# Mutating a nanobody against Methyltransf_11

The target is a Methyltransf_11 protein from Planctomycetia, or possibly one domain of it.

Target sequence: MVAQLLLNLGGEGEIPGVINQQGQWVLAPGWRCSRDGRTFQDLVNDGHVFIICMNTQLPFPDASVDVVYTNGVPIDRNSLLGPGVQSSEIKRILKSGGLWIADYGAVTWTKP

Starting nanobody (numbered sequentially, not by an antibody scheme): EVQLVESGGGLVQAGGSLRLSCVASGINSKNLNAAWYRQPPGNERDWVATIILEFKLVADSVKGRFTVSRDNAKNTLYLQMNSLEPEDTATYYCWDLTRNIWGQGTLVTVSS

The predicted pose of the binder on its target:
């Protein structure tokens, strides 16, 4: 039995079985999930796993993650809420042969 | 209110071992997704280890020497540091990745 490490950058629980990464803005009292308006605490209480960390310094070693998802999030640019996802960090943390799956599966990139 | 308190730092000779503790209050350590970081004197804070769900990850520079673990009975996270080198000298911090909360740090000094 082999557990895969699945990371959803900017995730809101839309993918089962992943660790969702978010910026600290989700901790603000007024923040709501863009999909259905749930609070951050509601998402955590529903069983979704989250980590709060900077997009620029993901707390994972090189070549350690099996799959990275990015769904509708800014990449290599700032958002209104802060720095966007960094493609250099995605490429760093993915294992050789690991997958970057973007935009709900519309685009897939395999790390050499 | 969630608080993290590190302890176990001190002076140790190269080749020695230390175990750092991060006692969590306000939550169960079983639910704590956390990272260890270190800040060497005069340098930037570096990622050392991450514990998220069942995943235990360490930086390449400490792989084989450092391990991260939990003791749910003591509500404590640990960083076991073996085969210490002078380059491991730093202030070590525990970071709650879900709540974006840091401890105050514990100083480790490794002498030649």
């Amino acid at each position: 039995m082999v557990a895969q490490l699945l990371l959803n950058l900017g995730g809101e629980g839309e993918i089962p079985g992943v660790i969702n990464q978010q910026g600290q803005w989700v901790l603000a009292p007024g923040w709501r999930c863009s999909r259905d308006g749930r609070t951050f605490q509601d998402l955590v209480n529903d069983g979704h796993v989250f980590i709060i960390c900077m997009n620029t310094q993901l707390p994972f070693p090189d070549a350690s993650v099996d799959v990275v998802y990015t769904n509708g999030v800014p990449i290599d640019r700032n958002s209104l809420l802060g720095p966007g996802v960094q493609s250099s960090e995605i490429k760093r943390i993915l294992k050789s042969g690991g997958l970057w799956i973007a935009d709900y599966g519309a685009v897939t990139w395999t790390k050499p | 209110e969630v608080q993290l308190v590190e302890s176990g730092g001190g002076l140790v000779q190269a080749g020695g071992s230390l175990r750092l503790s991060c006692v969590a209050s306000g939550i169960n350590s079983k639910n704590l997704n956390a990272a260890w970081y270190r800040q060497p004197p005069g340098n930037e804070r570096d990622w050392v280890a991450t514990i998220i769900l069942e995943f235990k990850l360490v930086a390449d520079s400490v792989k084989g020497r450092f391990t991260v673990s939990r003791d749910n009975a003591k509500n404590t996270l640990y960083l076991q540091m073996n085969s210490l080198e002078p380059e491991d000298t730093a202030t070590y911090y525990c970071w709650d990745l879900t709540r974006n909360i840091w401890g105050q740090g514990t100083l480790v000094t490794v002498s030649s």

All structures and binding outcomes here were predicted, not measured.

## Step 1: Asn31→Lys

Asn31, in the binder's CDR1, had no steady contact with the target. The Asn31→Lys variant was predicted to bind worse, so the starting design stayed.

Lysine made no steady contact either. Elsewhere, binder Leu57 picked up target Leu5 while binder Ile52 lost target Phe60. Any effect of the longer, charged side chain was presumably indirect.

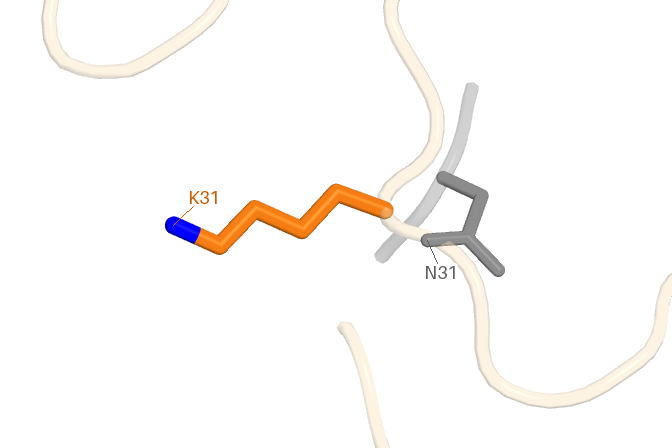
Asn31→Lys, with no target residue close enough to draw; in the close-ups, old side chains are gray, new ones orange and target residues blue. Each close-up shows one of several predicted models, with close polar atoms joined by dashes; the text follows the consensus of the predictions, so the two can differ.

## Step 2: Ser29→Val and Lys56→Ile

Neither Ser29 in the binder's CDR1 nor Lys56 in its CDR2 touched the target consistently. With both mutated, predicted binding went up, and the double mutant became the running best.

The new residues also stayed off the target. Binder Leu57 gained target Leu5, and binder Phe55 lost target Ile19. Both new side chains are β-branched and might have steadied their loops, but the contacts don't explain the gain, and neither mutation can be credited alone.

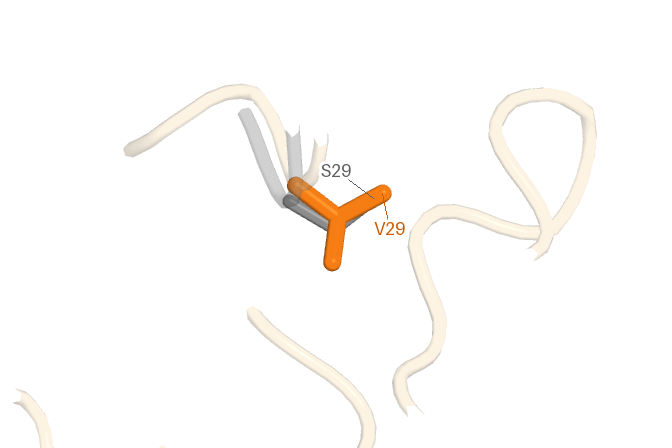
Ser29→Val, with no target residue near enough to show.

## Step 3: Leu57→Tyr and Leu97→Val

Binder Leu57, in CDR2, rested against target Leu5, Phe60 and Pro61. Binder Leu97, in CDR3, lay against target Ile51 and shared a backbone hydrogen bond with target Ile52. After these mutations the modelled interface was far less stable, and the pair was dropped.

The variant could not be placed reliably on the target. Tyrosine adds bulk and a hydroxyl, while valine shortens the reach of the side chain, so either could have disturbed a hydrophobic contact.

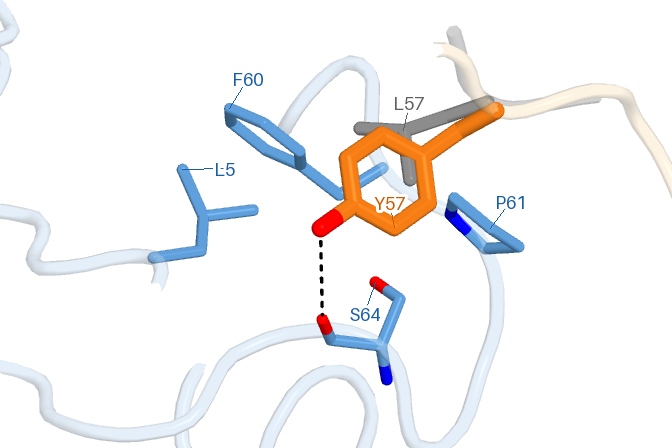
Leu57→Tyr, with target Leu5, Phe60, Pro61 and Ser64.

## Step 4: Leu97→Pro

Binder Leu97 gripped a target strand in two ways, through its side chain at Ile51 and its backbone at Ile52. Following Leu97→Pro, the complex was predicted to be much less stable, and leucine stayed.

Proline touched target Ile52 but kept neither original interaction. The hydrogen bonds from binder Thr98 and Thr50 to the backbone of target Phe50 and Pro59, respectively, also vanished, and a few new hydrophobic contacts did not compensate. Proline has no amide hydrogen and restricts the backbone, which probably spoiled the pairing with this strand.

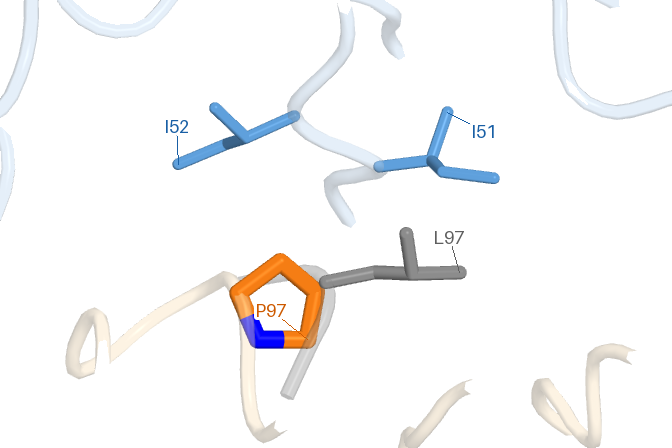
Leu97→Pro, with target Ile51 and Ile52.

## Step 5: Phe55→Tyr and Leu97→Ile

Phe55, in the binder's CDR2, covered target Ala3, Gln4 and Leu5, while binder Leu97 held target Ile51 and Ile52. Built from the running best, this variant was predicted to be much the weaker binder and was discarded.

No dependable binding mode emerged. Both mutations look conservative, but one adds a polar group and the other moves a branch next to the backbone. This step could not separate their effects.

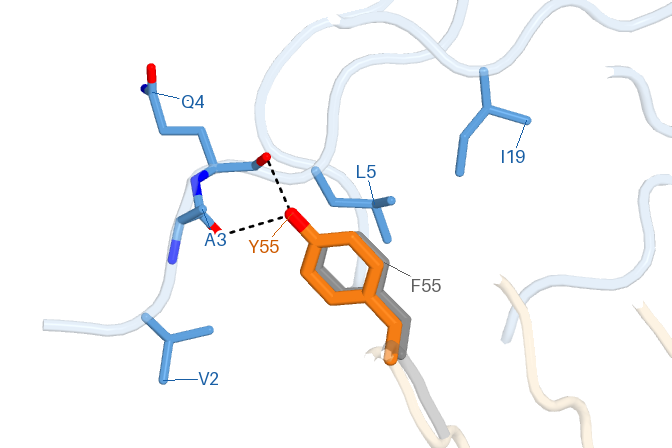
Phe55→Tyr, with target Val2, Ala3, Gln4, Leu5 and Ile19.

## Step 6: Ile52→Met and Leu57→Tyr

In CDR2, binder Ile52 nestled against target Ile19, Ile51 and Phe60, and binder Leu57 met target Leu5, Phe60 and Pro61. The double mutant was expected to bind far less avidly than the running best and was rejected.

Its position on the target was uncertain. Tyr57 had now appeared in two such variants, which made it a suspect, although the more flexible methionine may also have filled its site poorly.

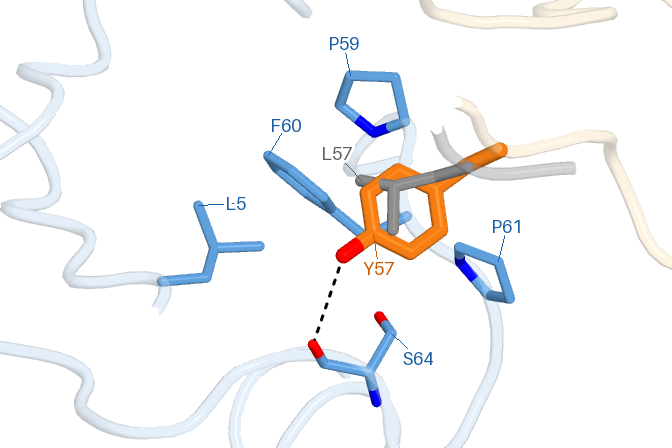
Leu57→Tyr, with target Leu5, Pro59, Phe60, Pro61 and Ser64.

## Step 7: Arg99→Ile

Arg99, in the binder's CDR3, only grazed target Leu27. For the Arg99→Ile variant, the computed interface was weaker, so arginine was retained.

Isoleucine just brushed target Gln24, Leu27 and Ile52. Some contacts appeared elsewhere, including binder Trp95 with target Cys53, but framework Trp47 lost target Pro59 and Phe60, and binder Leu57 lost target Leu5. The binder seems to have shifted at the expense of its hold on the Pro59–Pro61 loop.

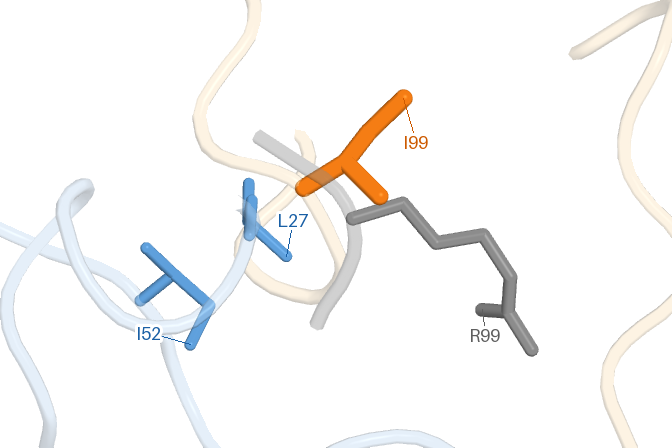
Arg99→Ile, with target Leu27 and Ile52.

## Step 8: Phe55→Tyr

This time the binder's Phe55, lying over target Ala3, Gln4 and Leu5, was mutated alone. Predicted binding fell steeply against the running best, and phenylalanine stayed.

Tyrosine hydrogen-bonded to the backbone of target Gln4 and packed against Leu5 and Ile19. One possible reading is that the bond did not repay the cost of taking the hydroxyl out of water and resettling the ring. This mutation alone could account for step 5, leaving the effect of Ile97 unknown.

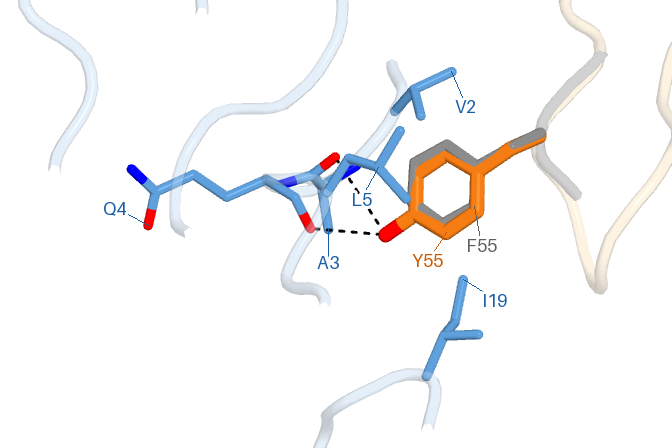
Phe55→Tyr as a single mutation, with target Val2, Ala3, Gln4, Leu5 and Ile19.

## Step 9: Leu53→Phe

Leu53, in the binder's CDR2, leaned on Val49 in a target strand. The interface after Leu53→Phe was modelled as far less stable, and the mutation was not kept.

Phenylalanine touched the same Val49 and gained no other partner. The contacts don't account for so large a drop, though the rigid ring may have been too bulky here.

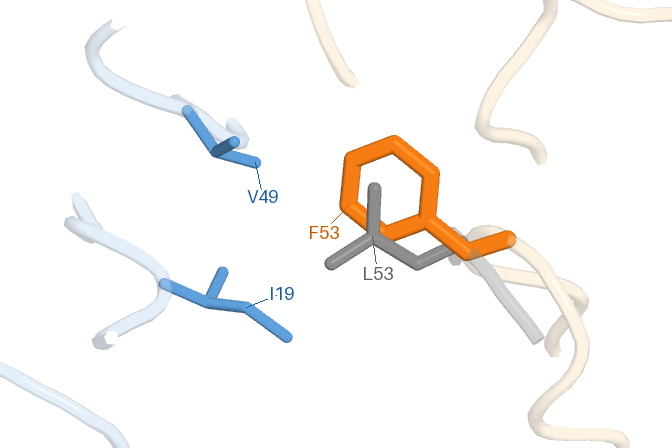
Leu53→Phe, with target Ile19 and Val49.

## Step 10: Leu57→Arg

Binder Leu57 sat on the hydrophobic patch formed by target Leu5, Phe60 and Pro61. Following Leu57→Arg, the predicted complex was much less stable, and the running best was unchanged.

The prediction gave no trustworthy arrangement of the two proteins. Arginine is longer than leucine and carries a charge that is costly to bury, and either property could have made it a poor fit.

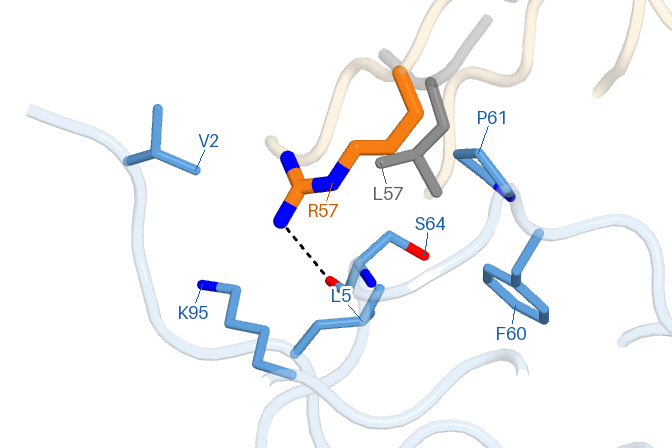
Leu57→Arg, with target Val2, Leu5, Phe60, Pro61, Ser64 and Lys95.

## Step 11: Leu57→Phe

The same binder leucine, in contact with target Leu5, Phe60 and Pro61, was next replaced by an aromatic residue. The Leu57→Phe variant was computed to be by far the weaker binder and was set aside.

Phenylalanine kept all three partners and also reached target Ser64, so hydrophobicity and an extra contact were not enough. Every replacement tried here was larger than leucine, which suggests a limit on size or shape.

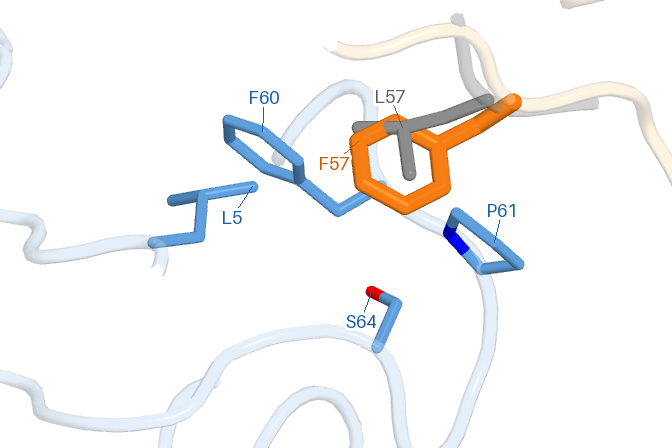
Leu57→Phe, with target Leu5, Phe60, Pro61 and Ser64.

## Step 12: Asn100→Ser

Asn100, in the binder's CDR3, hydrogen-bonded to Gln24 in a target helix and touched target Ile52. The Asn100→Ser mutant was expected to bind more avidly than the running best and took its place.

Serine preserved both interactions, while binder Leu57 lost target Leu5. With no contact gained, the reason is unclear, but the smaller side chain may have made the same hydrogen bond with less crowding.

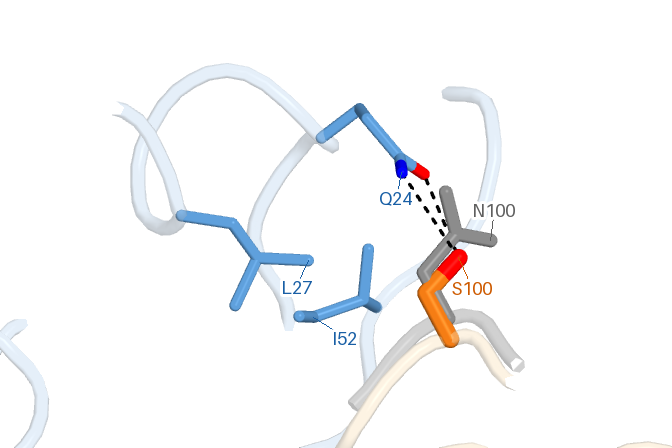
Asn100→Ser, with target Gln24, Leu27 and Ile52.

## Step 13: Phe55→Tyr

Binder Phe55 still lay on target Ala3, Gln4 and Leu5, and tyrosine was tried again, now with Ser100 present. This variant was predicted to bind worse and was not carried forward.

Tyrosine hydrogen-bonded to the backbone of target Ala3 and Gln4 and packed against Val2, Leu5 and Ile19, while binder Ser100 lost target Ile52. The penalty was smaller than in step 8, but extra hydrogen bonds again apparently failed to pay for accommodating the hydroxyl.

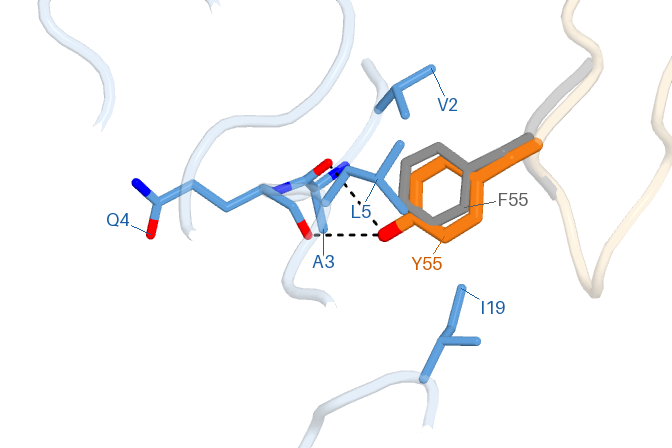
Phe55→Tyr in the Ser100 background, with target Val2, Ala3, Gln4, Leu5 and Ile19.

## Step 14: Thr50→Val

Thr50, in the binder's CDR2, hydrogen-bonded to the backbone of target Pro59. With Thr50→Val, predicted binding rose, making this the new running best.

Valine, which has threonine's shape with a methyl in place of the hydroxyl, packed against Pro59 instead. In the binder's framework, Asp46 gained a hydrogen bond to target Gln57, and Asp60 gained one to the backbone of target Asp62. Binder Phe55 also regained target Ile19. A nonpolar neighbour probably suited the proline ring and let the framework settle against this loop.

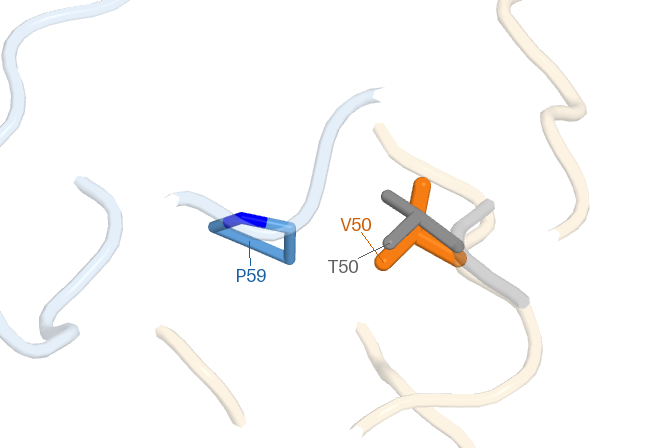
Thr50→Val, with target Pro59.

## Step 15: Val58→Pro

Val58, in the binder's CDR2, made only glancing contact with target Pro61. The modelled interface after Val58→Pro was about as stable as before, so the running best kept valine.

Proline touched Pro61 just as lightly, and target Ile19 swapped binder Phe55 for binder Leu53 as a partner. Unlike position 97, this site had no backbone hydrogen bond to the target to lose, which may be why proline was tolerated.

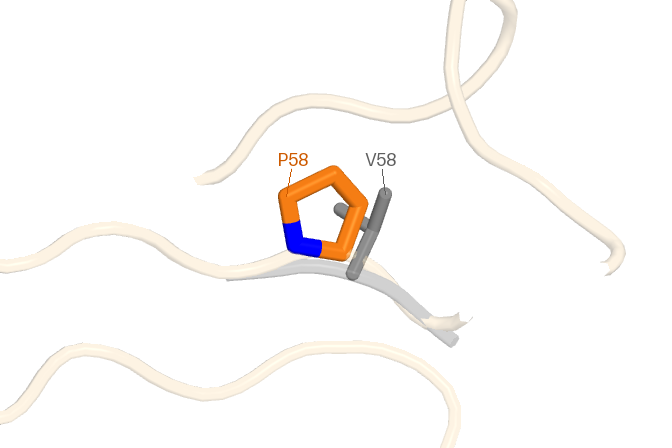
Val58→Pro, with no target residue close enough to appear.

## Step 16: Trp95→Val

Trp95, in the binder's CDR3, had no persistent contact with the target. Following Trp95→Val, the complex was predicted to be more stable, and the variant became the running best.

Valine made no steady contact either. Framework Arg45 gained a backbone hydrogen bond to target Gln57, while binder Phe55 lost target Ile19. Removing the large indole may have let the framework approach the target loop more comfortably.

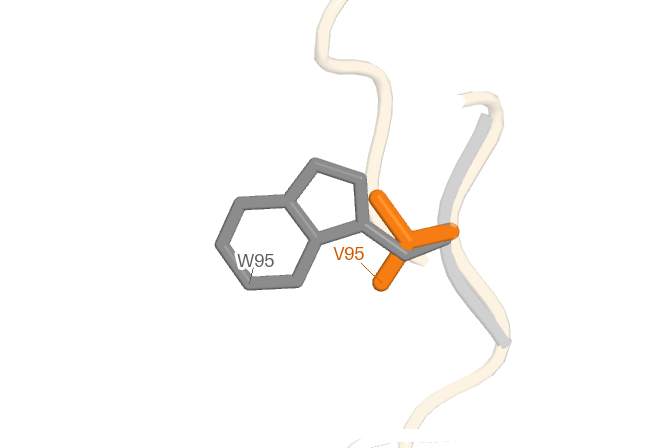
Trp95→Val, with no target residue within drawing range.

## Step 17: Leu53→Val

In the running best, binder Leu53 touched target Ile19 and Val49. The Leu53→Val variant was predicted to be neither appreciably stronger nor weaker, and leucine remained.

Valine kept only Val49, but binder Phe55 picked up Ile19, perhaps offsetting the loss. Taken with step 9, this suggests that the position accepts a smaller aliphatic residue much more readily than an aromatic one.

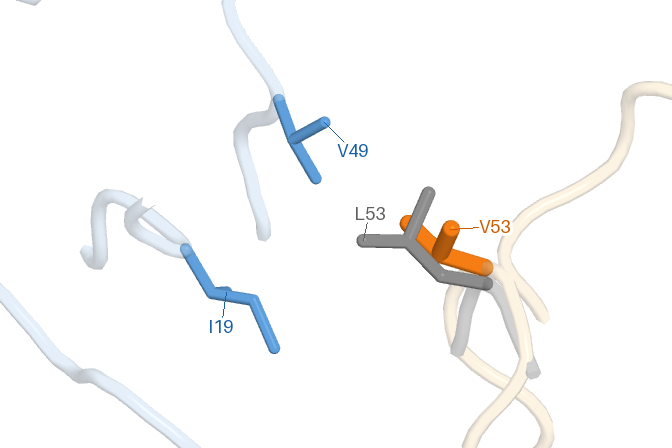
Leu53→Val, with target Ile19 and Val49.

## Step 18: Glu54→Asp and Thr98→Asp

Glu54, in the binder's CDR2, scarcely reached target Ala3. Thr98, in its CDR3, packed against target Val44 and hydrogen-bonded to the backbone of target Phe50. The double mutant was expected to bind far less avidly than the running best and was dropped.

No reliable bound structure was obtained. Asp98 is a plausible cause, since it would put a charge beside Val44 and remove a hydroxyl that can donate a hydrogen bond, but neither mutation was tested alone.

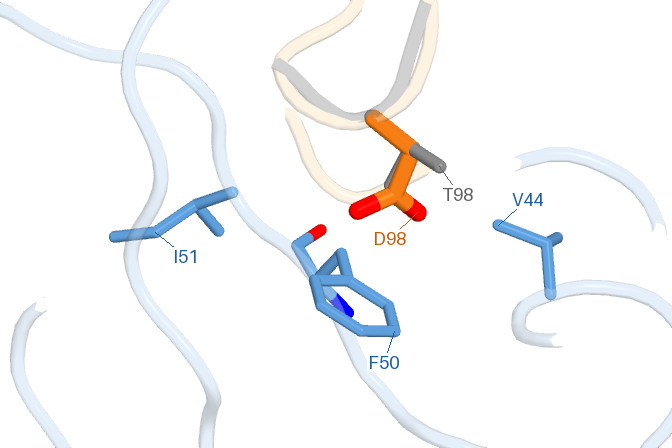
Thr98→Asp laid onto the earlier design's pose, with target Val44, Phe50 and Ile51.

## The final design

The best design came from step 16 and carried Ser29→Val, Thr50→Val, Lys56→Ile, Trp95→Val and Asn100→Ser. It was predicted to bind far better than the starting nanobody, and its interface was modelled with confidence.

Final sequence: EVQLVESGGGLVQAGGSLRLSCVASGINVKNLNAAWYRQPPGNERDWVAVIILEFILVADSVKGRFTVSRDNAKNTLYLQMNSLEPEDTATYYCVDLTRSIWGQGTLVTVSS

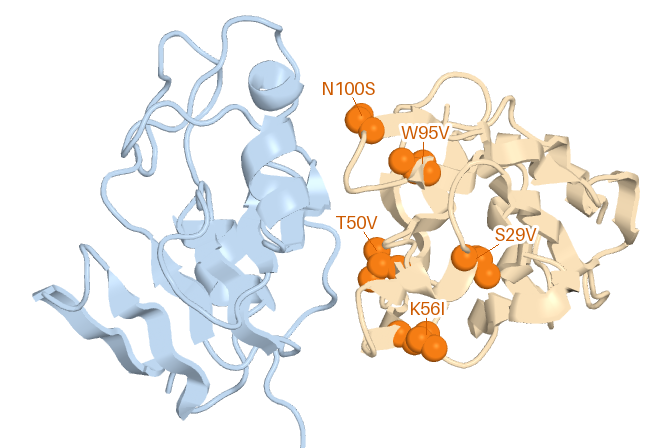
The final complex, with the target pale blue, the binder pale orange and the side chains that differ from the start as orange spheres.

## What this target wants from a binder

The predictions favor closely fitting hydrophobic side chains in CDR2. Binder Ile52 sat against target Ile19, Ile51 and Phe60, and binder Phe55 against target Ala3 to Leu5. Position 53 suited leucine or valine beside target Val49, and position 57 suited leucine on target Phe60 and Pro61.

Along the target's Gln57–Asp62 loop, they favor valine at binder position 50 and Trp47 lying over target Pro59 to Pro61, with hydrogen bonds from framework Arg45, Asp46, Trp47 and Asp60. That last residue remained close to the like-charged target Asp62, and no replacement was tried.

In CDR3, they favor a small residue such as valine at 95, and Leu97 and Thr98 bonded to the backbone of the target's Phe50–Ile52 strand. Position 100 suited a small polar side chain that could reach target Gln24.

They disfavor larger residues at binder positions 53 and 57, tyrosine at 55, proline at 97, lysine at 31 and isoleucine at 99, with aspartate at 98 also suspect. Added bulk or an extra hydrogen bond did not guarantee stronger predicted binding, and the gains from single mutations all came with side chains of similar or smaller size.